# Side-chain swaps in a minibinder against a MoaD/ThiS family protein

The target was a MoaD/ThiS family protein from Clostridia.

Target sequence: MQRVWVKVLFWEVEEELRGGTWLTVPAGATLADLFHVMVGRYPRFAAAVEGNPRLVLAMVDGVVRPDLRYKLAPDVRVVFYPALAGG

Starting minibinder: SKEEVAEKLEKLAEEAVKKGLSDLEMYEKAKAFISSLSEEEKRQLREWGDENGDYSFDFALEAAEAEPSPYAIQAVAFALRVIYPNAVARRLQ

Predicted starting complex, target first:
Amino acid sequence: MQRVWVKVLFWEVEEELRGGTWLTVPAGATLADLFHVMVGRYPRFAAAVEGNPRLVLAMVDGVVRPDLRYKLAPDVRVVFYPALAGG
Amino acid sequence: SKEEVAEKLEKLAEEAVKKGLSDLEMYEKAKAFISSLSEEEKRQLREWGDENGDYSFDFALEAAEAEPSPYAIQAVAFALRVIYPNAVARRLQ
């Protein structure tokens, strides 16, 4: 198990996600794994993103990682926000 | 004051949107402004946004400080396009 810090921007989500919180994930977890853990734990987050990973982008330690298969190191800072493609 | 710092970013956003700047032009201007801020002023922007229920300020700071990329550029430009109409809505209250 490892921990990651996670914050969610723009959406009306659980308050601890708006301010940022530490979550525990399996060692070697990807952004997609983190996303699905959050969908399972946070009903407001789940509703906001409709359980659909294509609706989010992530920054990991200040670097946008567009591919959710990106593997997370321990103690990284992850920020999820609305996918902005399209226009 | 935190209101004064926020107003500067709101004015930048207003001008950028009204002039129809590209995503890259918006990014360059916002990044220059945000890079000019002290850590206290950045904290003031986050506090202003939190107090007003406007998360676009925190997002603009996060995206502008990210490593440059097409995604960071799009994120900053999007933040400005949210900041401006949110500021207009607050003035109408």

All structures and binding effects here were computed rather than measured, and may be mistaken.

## Y55P

The swap Y55P, in the binder's fourth helix, gave a better predicted binder and became the running best. Tyr55 had hydrogen-bonded to and rested against target Arg18, whereas proline lay against target Phe10. Binder Val82 lost its own contact with Phe10. Proline's compact, rigid ring may have suited that aromatic surface, or the local backbone.

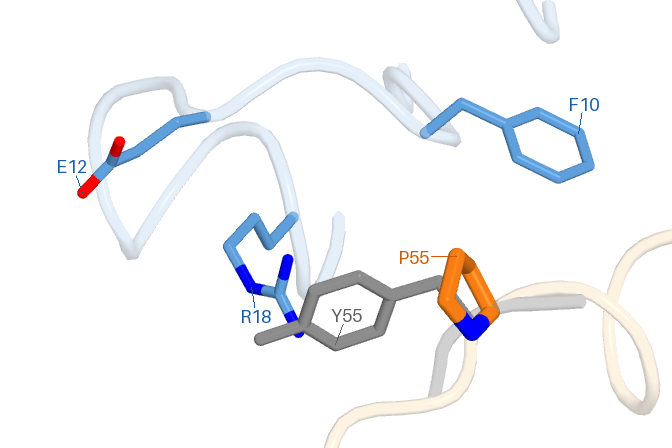
Y55P near target Phe10, Glu12 and Arg18, with the old side chain gray, the new one orange and target residues blue. Each close-up shows one of several predicted models, with close polar atoms joined by dashes; some don't hold up in repeat predictions, and the text doesn't count them.

## F59M + A75N

With F59M + A75N, the candidate was a far poorer predicted binder and was dropped. Binder Phe59 had covered target Leu9, Phe10 and Tyr81, while Ala75, in the fifth helix, had grazed target Tyr81 and Leu84. No reliable complex emerged afterward. Either removing the ring or bringing a polar amide to this hydrophobic patch could have been responsible.

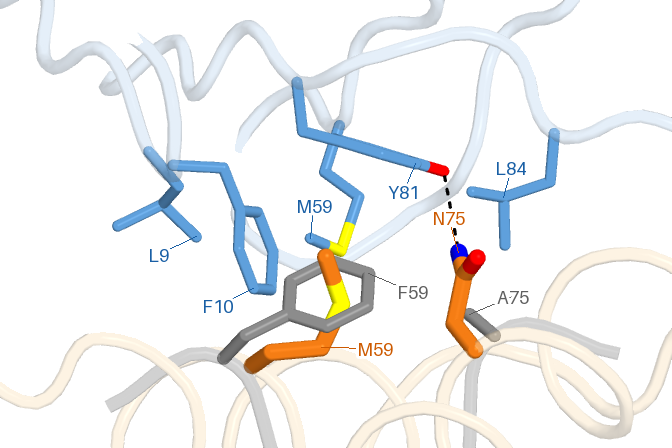
F59M + A75N near target Leu9, Phe10, Met59, Tyr81 and Leu84.

## F78I

F78I made a far poorer predicted binder. Phe78, in the fifth helix, had packed against target Phe10 and Leu84, and with isoleucine the binder could not be placed with confidence. Hydrophobicity alone was apparently insufficient: a shorter, branched side chain probably could not replace the flat ring.

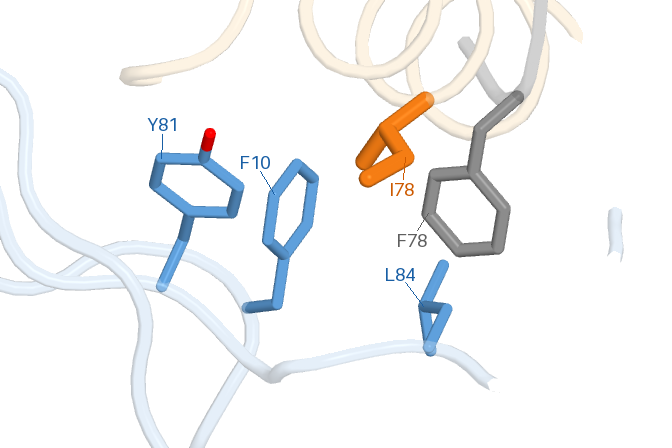
F78I near target Phe10, Tyr81 and Leu84.

## P55A + E62F

The pair P55A + E62F produced a far poorer predicted binder, with no dependable binding mode. It removed both the proline against target Phe10 and a fourth-helix glutamate that had formed salt bridges with target Lys7 and Arg77. Phenylalanine cannot pair with those charges, a plausible cost, although the two swaps were not separated.

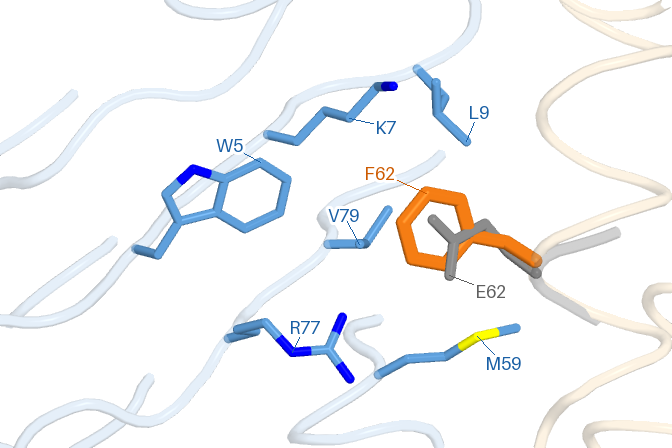
E62F near target Trp5, Lys7, Leu9, Met59, Arg77 and Val79.

## E10Q

The E10Q candidate was a poorer predicted binder. Neither glutamate nor glutamine at this position in the binder's first helix touched the target consistently. The swap removed a negative charge, but the contacts did not explain the result.

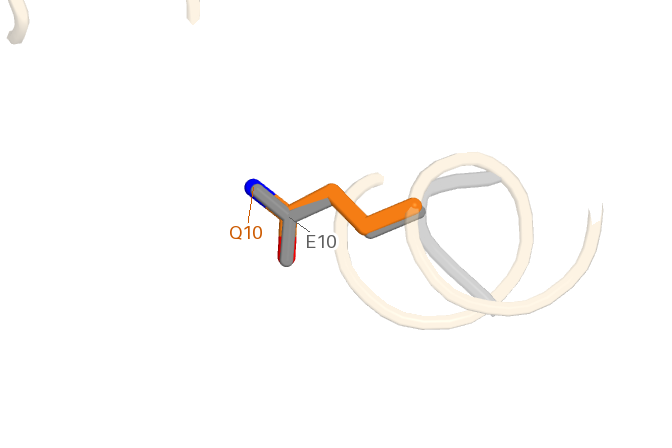
E10Q, with no target residue near enough to draw.

## A63E

A63E yielded a far poorer predicted binder. Ala63, in the fourth helix, had only brushed target Met59, and glutamate left the binder's placement uncertain. Burying a carboxylate beside a nonpolar side chain costs it its surrounding water, which may account for the loss.

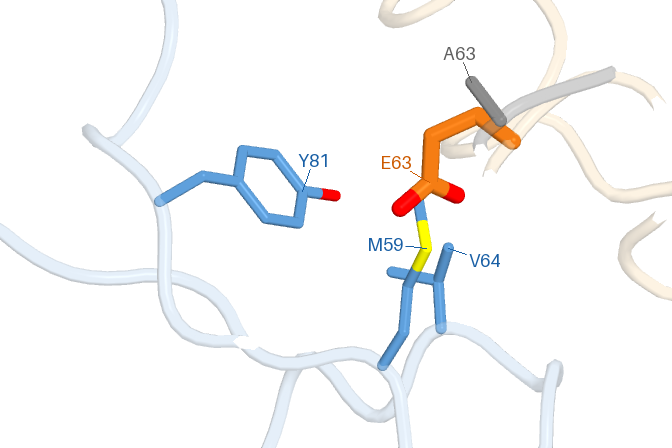
A63E, laid onto the earlier design's pose, near target Met59, Val64 and Tyr81.

## E67K + Y71H + L92Q

Together, E67K + Y71H + L92Q gave a poorer predicted binder. In the binder's loop, Lys67 kept glutamate's backbone hydrogen bond to target Gly62 and its packing against Val63. In the fifth helix, His71 met target Val64 and Pro66 as tyrosine had, and position 92 made no lasting contact either way. These unchanged contacts neither explained the decline nor singled out a swap.

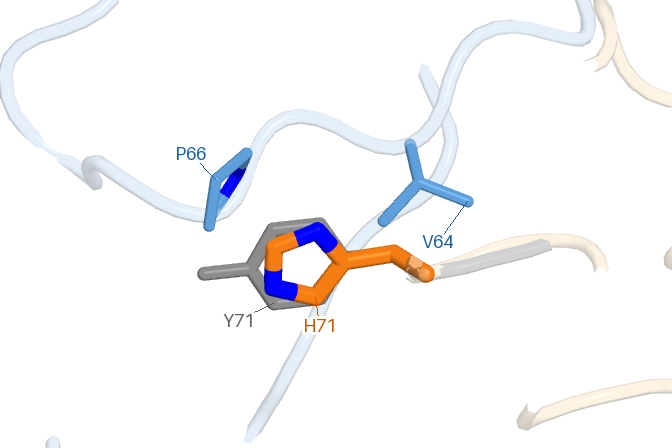
Y71H near target Val64 and Pro66.

## F78Y

F78Y resulted in a poorer predicted binder. Tyrosine retained the contacts with target Phe10 and Leu84, and the penalty was smaller than with isoleucine. The two swaps suggested that this site favored an aromatic ring, preferably without a polar hydroxyl.

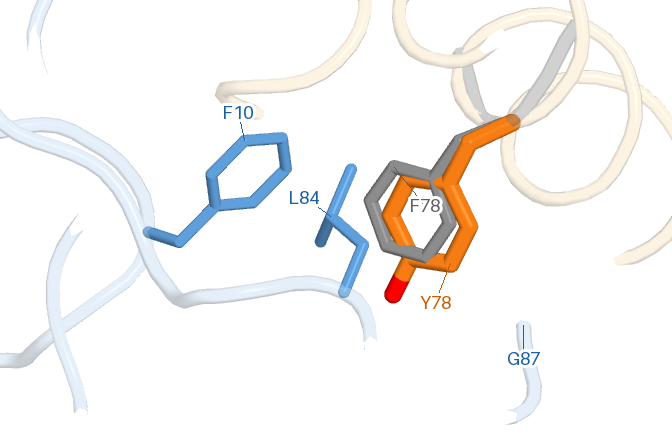
F78Y near target Phe10, Leu84 and Gly87.

## F59M

On its own, F59M made a better predicted binder and became the running best. Binder Met59 kept phenylalanine's contacts with target Phe10 and Tyr81 but gave up Leu9, against which binder Glu62 now packed. A flexible hydrophobic chain may have fitted between the aromatic residues more easily. The result also implicated A75N, at least alongside methionine, in the earlier pair's decline.

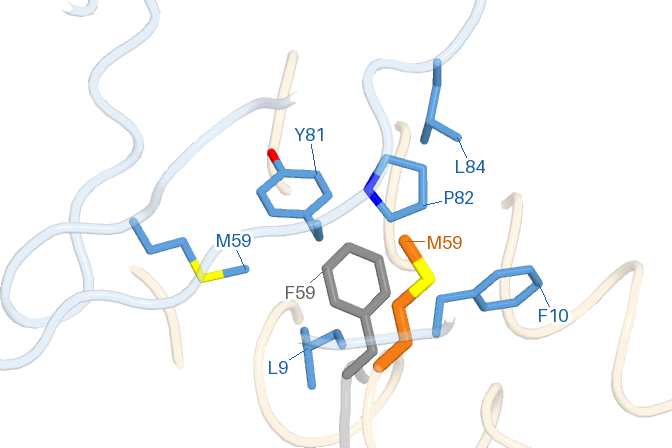
F59M near target Leu9, Phe10, Met59, Tyr81, Pro82 and Leu84.

## A63L + Y71H + P85R

The candidate A63L + Y71H + P85R was a better predicted binder, and all three swaps entered the running best. Where alanine had hardly reached target Met59, Leu63 packed against both Met59 and Tyr81. His71 preserved tyrosine's contacts with target Leu57, Val64 and Pro66, while position 85, in the fifth helix, still had no steady partner. Elsewhere, binder Ala75 settled against target Tyr81, and binder Asp58 lost contact with target Leu9.

Filling nonpolar space at position 63 was a plausible contribution, consistent with the glutamate result, but no swap was tested alone.

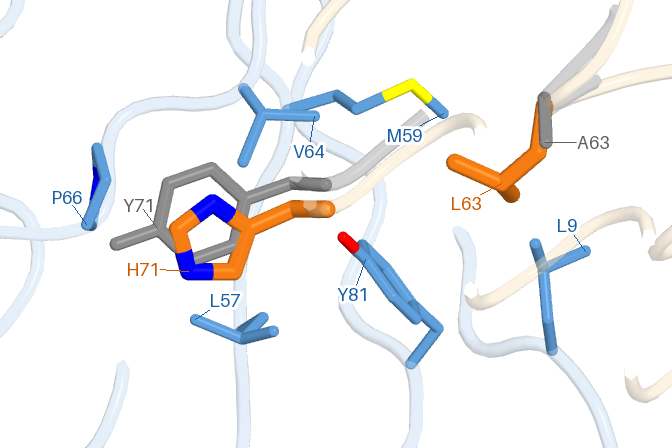
A63L + Y71H near target Leu9, Leu57, Met59, Val64, Pro66 and Tyr81.

## A66V + R81A

A66V + R81A led to a far poorer predicted binder that lacked a well-defined position on the target. Binder Ala66 had lightly touched target Met59 and Gly62 from the loop, where valine might have been too bulky. Binder Arg81, in the fifth helix, had made no persistent target contact, but could have mattered to the binder's own structure.

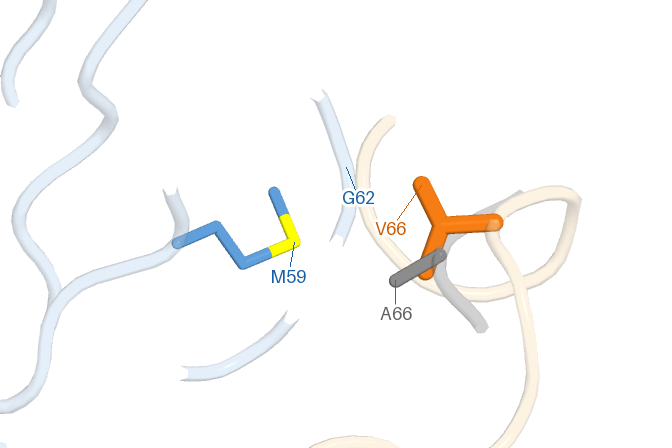
A66V near target Met59 and Gly62.

## L63T + E67R + Q74T

Combining L63T + E67R + Q74T gave a far poorer predicted binder, again without a trustworthy complex. All three original residues had been at the interface: Leu63 against target Met59 and Tyr81, Glu67 at Gly62 and Val63, and fifth-helix Gln74 against Leu84 and Gly86. Threonine is shorter than leucine or glutamine and less favorable in helices, so lost packing was possible, as was a cost from the charge reversal.

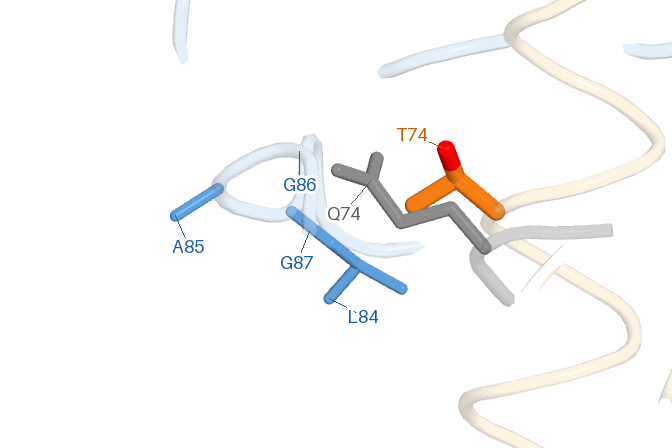
Q74T near target Leu84, Ala85, Gly86 and Gly87.

## F33Y + P70A

F33Y + P70A produced a better predicted binder and became the running best. Neither position, in the second and fifth helices respectively, touched the target steadily before or after. Binder Val82 regained target Phe10, while binder Glu62 lost its salt bridge to target Arg77. The effect was presumably indirect, perhaps through the arrangement of the helices, and could not be assigned to either swap.

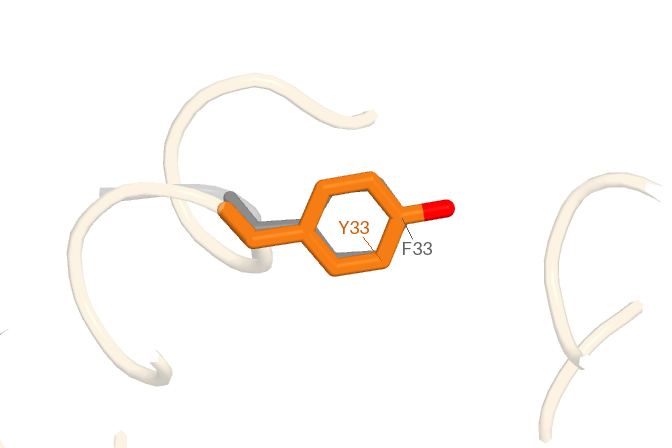
F33Y, with no target residue near enough to draw.

## P55L

P55L was a poorer predicted binder. Leucine kept proline's contact with target Phe10 and also reached Trp11, Glu12 and Arg18, while binder Asp50 gained a salt bridge to Arg18. The broader contact thus brought no benefit. Proline had now outperformed both tyrosine and leucine, suggesting that its compactness or backbone constraint mattered more than reach.

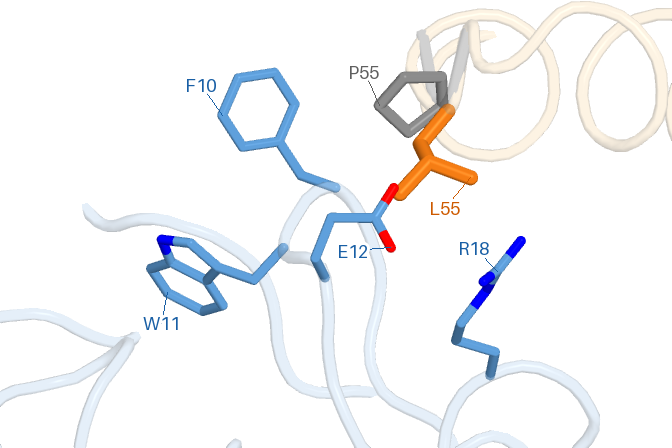
P55L near target Phe10, Trp11, Glu12 and Arg18.

## L63M + A75Y + V82M

The swaps L63M + A75Y + V82M made a poorer predicted binder. Met63 retained leucine's contacts with target Met59 and Tyr81. Tyr75 kept target Tyr81, added packing against Leu84 and hydrogen-bonded to the backbone of Pro82 and Leu84. However, binder Met82 lost valine's contact with target Phe10, and His71 lost target Leu57 and Pro66.

Binder Asp58 gained target Leu9, and Glu62 gained packing against target Lys7 and a salt bridge to Arg77. The larger side chains may have shifted the binder, trading useful contacts for less valuable ones.

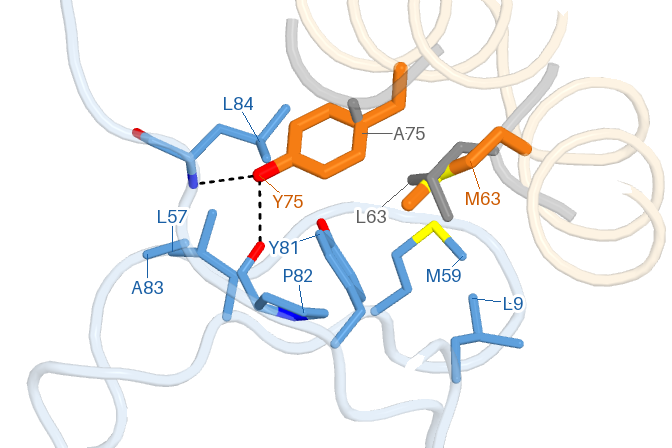
L63M + A75Y near target Leu9, Leu57, Met59, Tyr81, Pro82, Ala83 and Leu84.

## P55W + A75Y + R81Y

P55W + A75Y + R81Y gave a far poorer predicted binder, with no convincing placement. Large rings replaced Pro55 against target Phe10, Ala75 against target Tyr81, and binder Arg81, which had no regular partner. Crowding was possible, but Tyr75 had still allowed a complex in the preceding candidate and was unlikely to be the whole explanation.

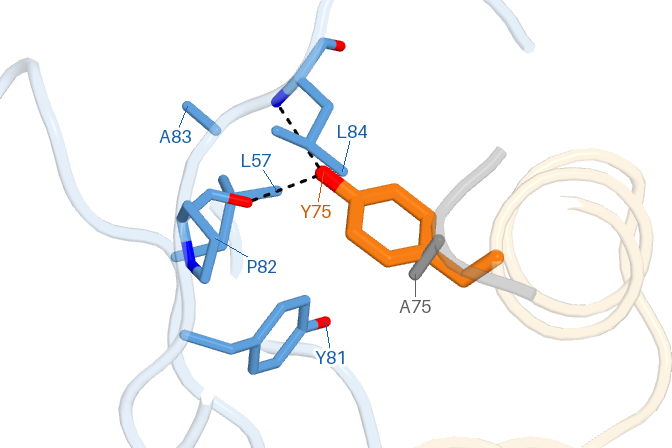
A75Y near target Leu57, Tyr81, Pro82, Ala83 and Leu84.

## The final design and the target's preferences

The best design overall carried F33Y + Y55P + F59M + A63L + P70A + Y71H + P85R. It was a far better predicted binder than the start, with a confidently modelled interface.

Final sequence: SKEEVAEKLEKLAEEAVKKGLSDLEMYEKAKAYISSLSEEEKRQLREWGDENGDPSFDMALELAEAEPSAHAIQAVAFALRVIYRNAVARRLQ

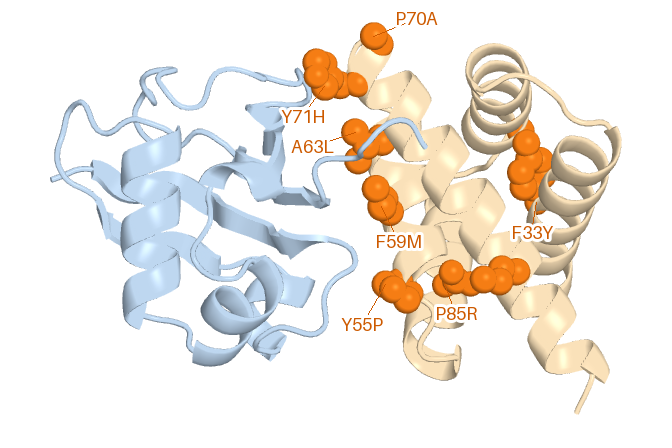
The final complex, with the target pale blue, the binder pale orange and side chains that differ from the start as orange spheres.

The predictions favored close nonpolar packing around target Phe10, Met59, Tyr81 and Leu84. Single swaps supported compact proline at binder position 55, flexible methionine at 59 and an unsubstituted phenyl ring at 78. Combined swaps gave less direct support to leucine at 63, small alanines at 66 and 75, valine at 82 and glutamine at 74.

Around this core, binder Asp58 and Glu62 supplied negative charges to target Lys7, although binder Arg46 remained close to that like charge. The backbone of binder Glu67 bonded to target Gly62, and a ring at position 71, histidine or tyrosine, covered target Leu57, Val64 and Pro66.

The predictions disfavored a negative charge at binder position 63, branching or a hydroxyl at 78 and, less certainly, asparagine at 75, loss of Glu62 or replacement of Arg81. Above all, they favored side chains that fitted the hydrophobic patch over larger ones that merely touched more of the target.